# Designing a minibinder for a PadR domain protein

The target is a transcription regulator PadR N-terminal domain-containing protein from Eubacteriales.

Target sequence: MAMDKSLISGSTSMLILRLLEEKDMYGYEMIETLEAKSSNVFTLKAGTLYPLLHSLEEKKFLVSYESEVNGKIRKYYSITKGGKKYLQSKKEEWQEYQTAVLSVLNMA

Starting binder: SKEEEEELIKKRFMERVYSSAKAEYERLAKEQGVKELSKDDQFSVFEKYYLKYYDDYMKKIKAVQ

All structures and outcomes here are computed predictions, not measurements, and real binding may differ.

## Along the binder's second helix

Q: In the starting binder, K39 rests against target Y28, while Y54 touches target H54 and hydrogen-bonds to target E58. What does K39→N + Y54→H do?

A: The pair is predicted to be damaging. The model finds no reliable placement for this binder, so neither substitution can be singled out.

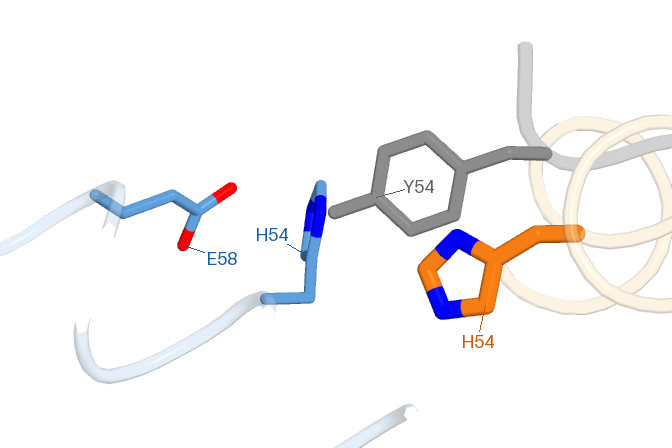
Y54→H beside target H54 and E58, with the old side chain gray, the new one orange and target residues blue. Each close-up shows one of several predicted models, with close polar atoms joined by dashes; the text follows the consensus of the predictions, so the two can differ.

Q: What happens with K39→I alone, replacing the lysine that lies on target Y28?

A: The calculation disfavors it, and the bound arrangement is uncertain. Lysine's long, flexible chain and positive tip may suit the aromatic ring better than a branched hydrocarbon does.

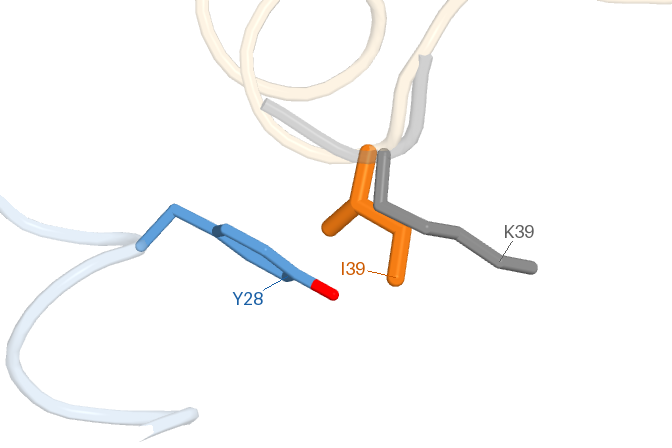
K39→I near target Y28, with the variant overlaid on the earlier design's pose.

Q: Binder L51 touches target Y50, and binder K39 touches target Y28. How does making both aromatic, K39→W + L51→F, fare?

A: By the model, this design is less likely to bind. Its contacts cannot be trusted, though losing the lysine may again contribute.

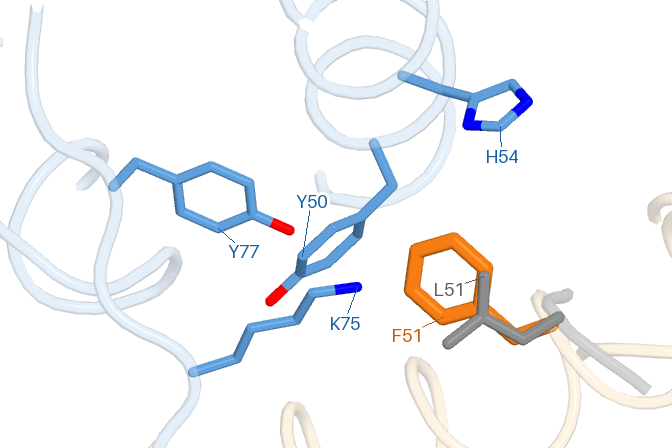
L51→F among target Y50, H54, K75 and Y77.

Q: Binder F43 nestles among target G27, Y28, I31, A46 and L49, and binder F46 covers target A46, G47 and Y50. What follows from F43→S + F46→D?

A: The pair is predicted to be roughly neutral and is not kept. Binder S43 touches target Y28 and hydrogen-bonds to target Y50, while binder D46 only grazes target A46. Binder D40 gains a hydrogen bond to target Y26, and binder D41 a salt bridge to target R74. These polar contacts may offset the lost aromatic packing.

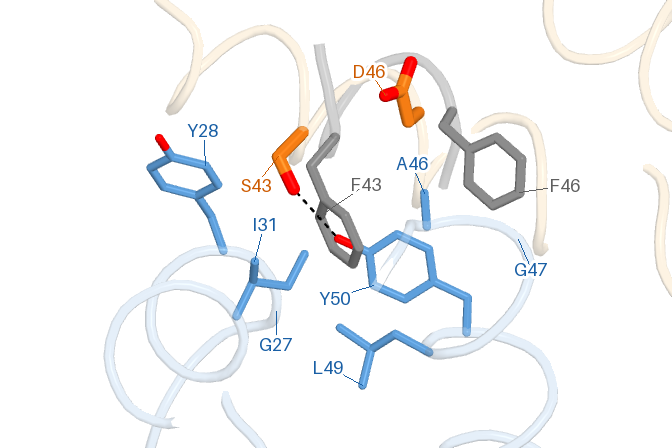
F43→S + F46→D with target G27, Y28, I31, A46, G47, L49 and Y50.

Q: Binder D41 forms a salt bridge with target K72. What does removing its charge through D41→N do?

A: It is predicted to be tolerated, with no clear change, so the starting design remains the running best. Binder N41 hydrogen-bonds to the same lysine, which suggests that a neutral polar partner suffices.

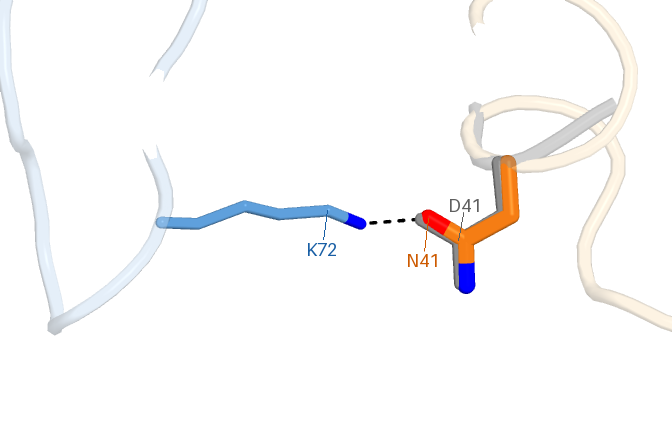
D41→N next to target K72.

Q: Binder D40 touches target Y28 and pairs with target R74, while binder F46 lies over target A46, G47 and Y50. What about D40→Y + F46→N?

A: This round is a predicted loss, with no dependable bound structure. Removing a salt bridge and a packing ring together could be responsible.

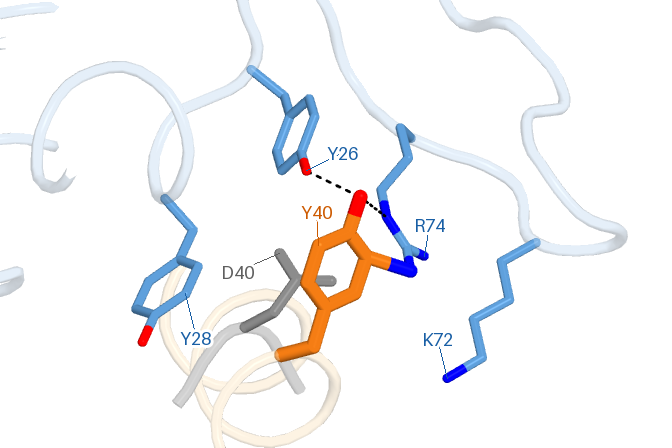
D40→Y near target Y26, Y28, K72 and R74.

Q: The binder's Y50 leans on the target's Y50 and P51, and binder D41 pairs with target K72. How does D41→Q + Y50→W turn out?

A: It is predicted to be deleterious, and the binder's placement is unclear. Since an amide is tolerated at position 41, the bulky tryptophan is a plausible cause, but it is not tested alone.

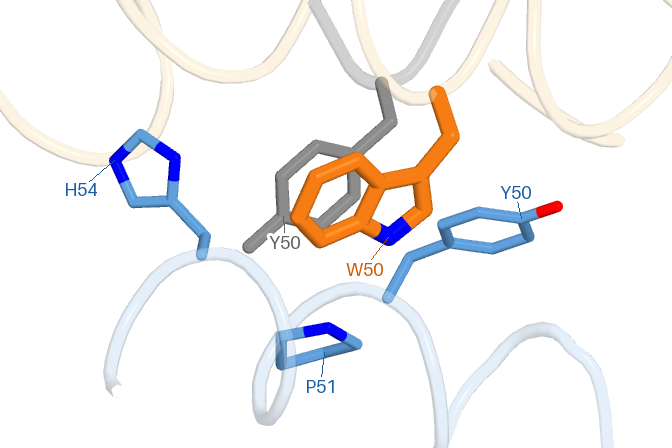
Binder Y50→W beside target Y50, P51 and H54.

Q: What does F43→Q do by itself, replacing the ring that meets target G27, Y28, I31, A46 and L49?

A: The model rates binding as less likely and gives no trustworthy complex. Glutamine may give up the ring's packing without the compensation seen in the serine and aspartate pair.

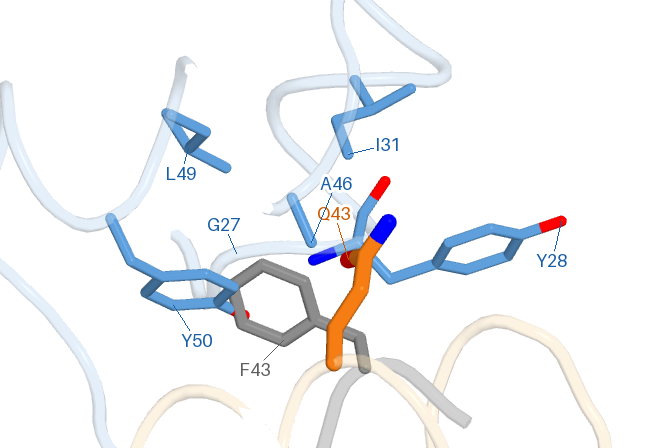
F43→Q among target G27, Y28, I31, A46, L49 and Y50.

## The target's charged residues and neighboring nonpolar patch

Q: Binder S44 only brushes target R74, and binder L51 rests on target Y50. What comes of S44→D + L51→R?

A: This is a large predicted gain, and the design becomes the running best. Binder D44 forms a salt bridge with target R74, which binder D40 gives up. Binder R51 lies against target H54, pairs with target E57 and hydrogen-bonds to target Y77, despite the like charge of target K75 nearby. Better charge matching probably helps, though the credit cannot be divided.

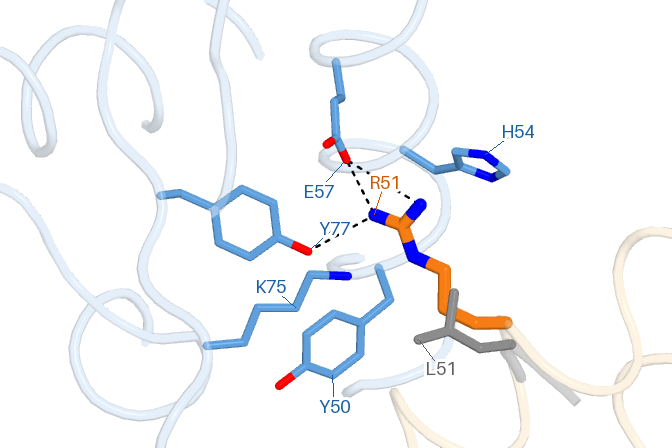
L51→R with target Y50, H54, E57, K75 and Y77.

Q: Binder F43 now touches target Y28, I31, K45, A46, L49 and Y50, and binder R51 pairs with target E57. How does F43→M + R51→D compare?

A: It is disfavored by the calculation. Binder M43 retains much of the packing. Binder D51 pairs with target K75 and hydrogen-bonds to target H54, but lacks arginine's links to target E57 and Y77. The binder's first helix also loses contacts, so several causes are possible.

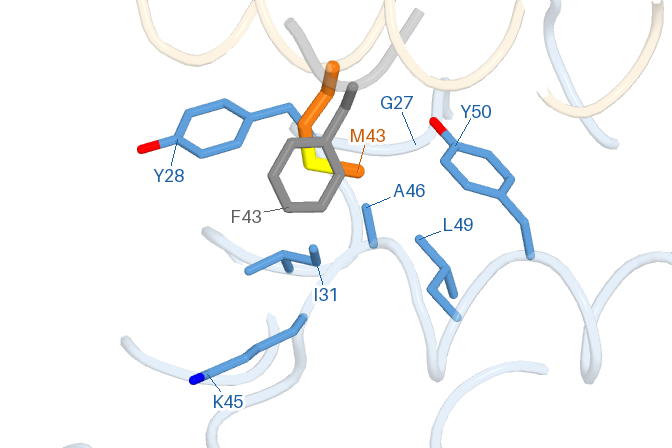
F43→M among target G27, Y28, I31, K45, A46, L49 and Y50.

Q: Binder E47 touches target Y50, pairs with target K75 and hydrogen-bonds to target Y77, while binder K39 still meets target Y28. What does K39→I + E47→N bring?

A: It brings a large predicted loss and no reliable placement. K39→I is already disfavored alone, and shortening and neutralizing the glutamate may add to the cost.

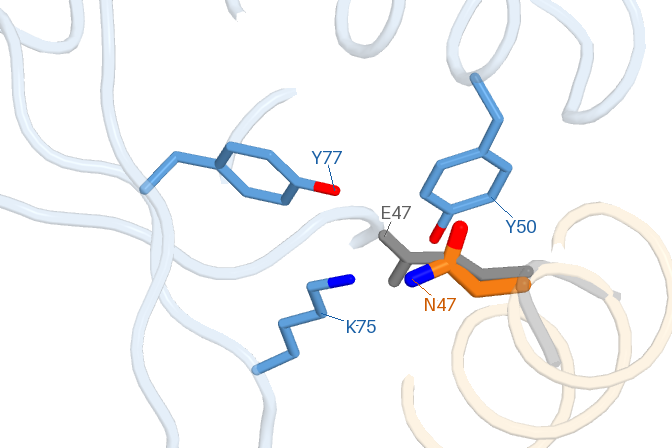
E47→N near target Y50, K75 and Y77, with the variant overlaid on the earlier design's pose.

Q: Binder F43 occupies the patch around target I31 and L49, and binder Y50 touches target Y50, P51 and H54. What is the effect of F43→W + Y50→Q?

A: The pair is predicted to be severely damaging. Without a credible complex the reason is a guess: tryptophan may crowd the patch, while glutamine removes an aromatic surface.

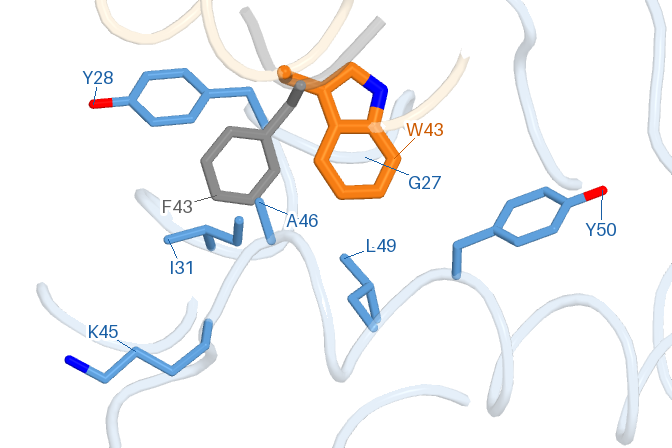
F43→W among target G27, Y28, I31, K45, A46, L49 and Y50.

## The binder's first helix and target G47

Q: Binder Y18 touches target G47 and hydrogen-bonds to its backbone, and binder D44 pairs with target R74. How does Y18→M + D44→W fare?

A: The calculation strongly disfavors it. Binder M18 makes no lasting contact, while binder W44 lies against target K72 and R74 and hydrogen-bonds to the backbone of target I73. Binder D40 regains its salt bridge to target R74, but those from binder positions 44 and 47 disappear, which may outweigh the new contacts.

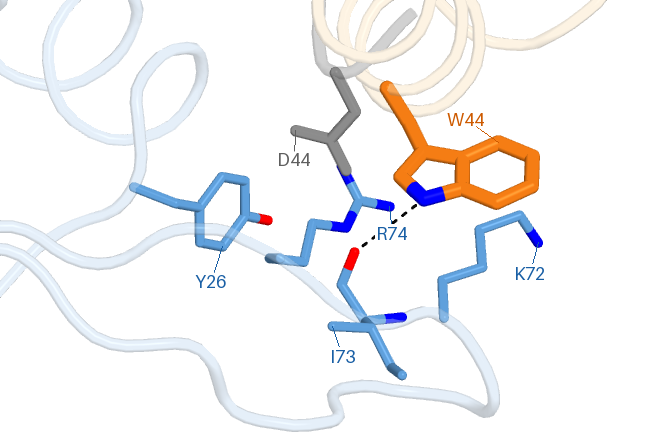
D44→W beside target Y26, K72, I73 and R74.

Q: And Y18→E alone, replacing the same tyrosine at target G47?

A: It is predicted to be beneficial and is carried forward. Binder E18 has no stable contact with the target, and binder M14 loses touch with target P51, so the contacts do not explain the gain. The tyrosine appears dispensable, which casts suspicion on D44→W in the previous round.

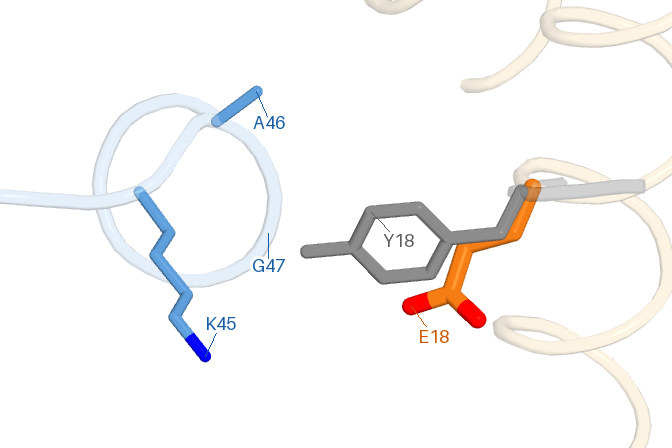
Y18→E near target K45, A46 and G47.

## Around target H54

Q: Binder K35 sits in a loop without lasting target contact, and binder R51 engages target H54, E57 and Y77. What does K35→S + R51→Y do?

A: The pair is predicted to be advantageous and becomes the running best. Binder S35 also makes no lasting contact, binder Y51 packs against target H54, and binder Y50 gains a hydrogen bond to that histidine. Aromatic packing and relief of repulsion from target K75 may repay the lost salt bridge, though the loop substitution could contribute too.

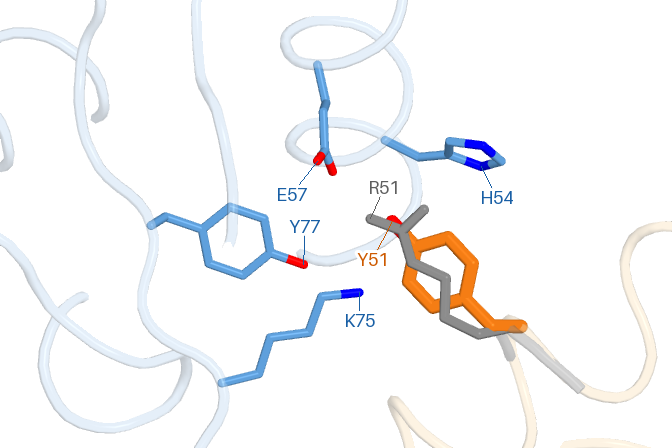
R51→Y with target H54, E57, K75 and Y77.

Q: Binder M14 now rests on target G47 and P51, and binder Y51 on target H54. What follows from M14→L + Y51→L?

A: By the model, the design is far less likely to bind. Binder L14 hardly reaches target G47, binder L51 meets target Y50 instead of the histidine, and binder F43 loses contact with target Y28 and K45. Leucine may lack the necessary reach at either site or both.

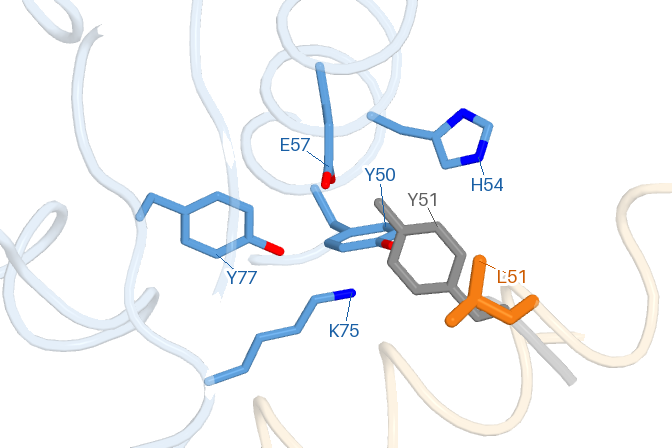
Y51→L among target Y50, H54, E57, K75 and Y77.

## The patch around target I31 and A46

Q: Binder F43 spans target Y28, I31, K45, A46, L49 and Y50. What happens with F43→V?

A: It is predicted to be strongly deleterious. Binder V43 touches target G27, Y28, I31 and Y50, but misses target K45, A46 and L49 and loses the backbone hydrogen bond to target Y50. In this design, being hydrophobic seems insufficient without the ring's shape and reach.

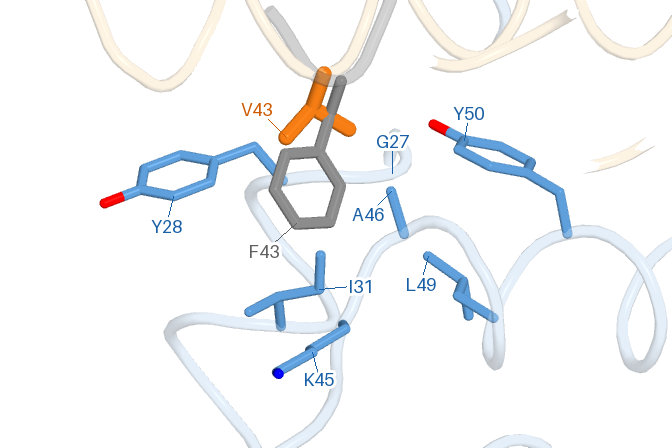
F43→V among target G27, Y28, I31, K45, A46, L49 and Y50.

Q: Binder F46 covers target A46, G47 and Y50, beside the patch that binder F43 fills. How does F43→V + F46→I compare with the running best?

A: The result is another large predicted loss. Valine makes the same reduced contacts, and binder I46 touches only target A46. Because F43→V alone is so costly, the isoleucine's share is unclear.

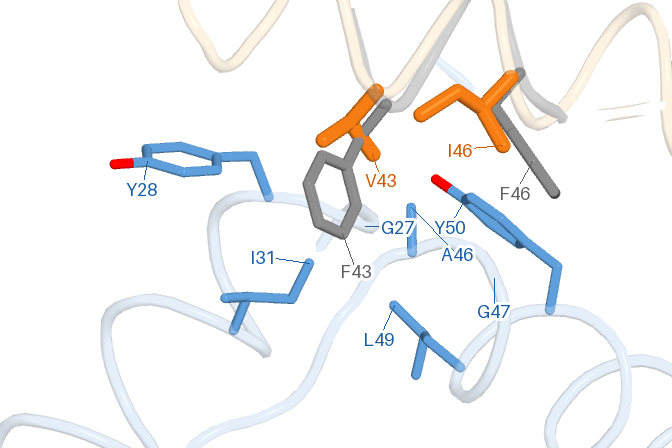
F43→V + F46→I with target G27, Y28, I31, A46, G47, L49 and Y50.

## The whole interface

The best design overall carries Y18→E + K35→S + S44→D + L51→Y and is strongly favored over the start by the calculation.

Final binder: SKEEEEELIKKRFMERVESSAKAEYERLAKEQGVSELSKDDQFDVFEKYYYKYYDDYMKKIKAVQ

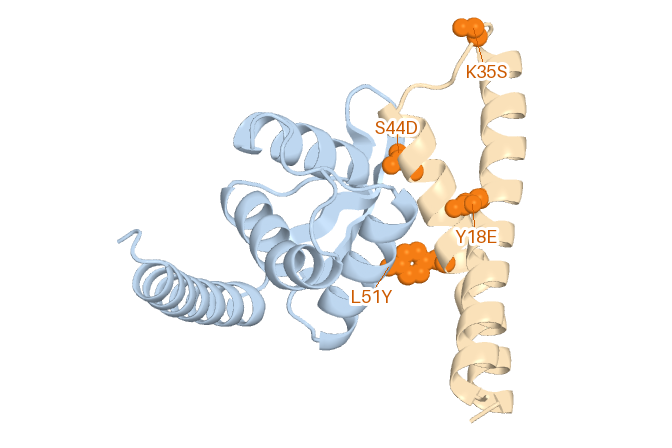
The final complex, with the target pale blue, the binder pale orange and side chains that differ from the start as orange spheres.

The predictions favor a binder whose second helix lays aromatic rings along the target's helices. Binder F43 fills the patch around target I31 and L49, binder F46 covers target A46 and G47, and binder Y50, Y51 and Y54 gather around target H54. From the first helix, binder M14 reaches target G47 and P51, while binder position 18 does better with glutamate than tyrosine.

They also favor acidic side chains facing the target's basic strands: binder D41 by target K72, where asparagine also serves, binder D44 by target R74, and binder E47 by target K75 and Y77. Binder K39 and D40 lie against target Y28. Single substitutions support keeping binder K39 and F43, whereas most other preferences rest on paired changes.

By these predictions, avoid replacing binder K39, putting valine or glutamine at position 43, or exchanging M14 and Y51 together for leucines. Be wary too of trading the acids at binder positions 40 and 44 for bulky rings. Losing the phenylalanines is tolerated only in the starting design, when new polar contacts appear in their place.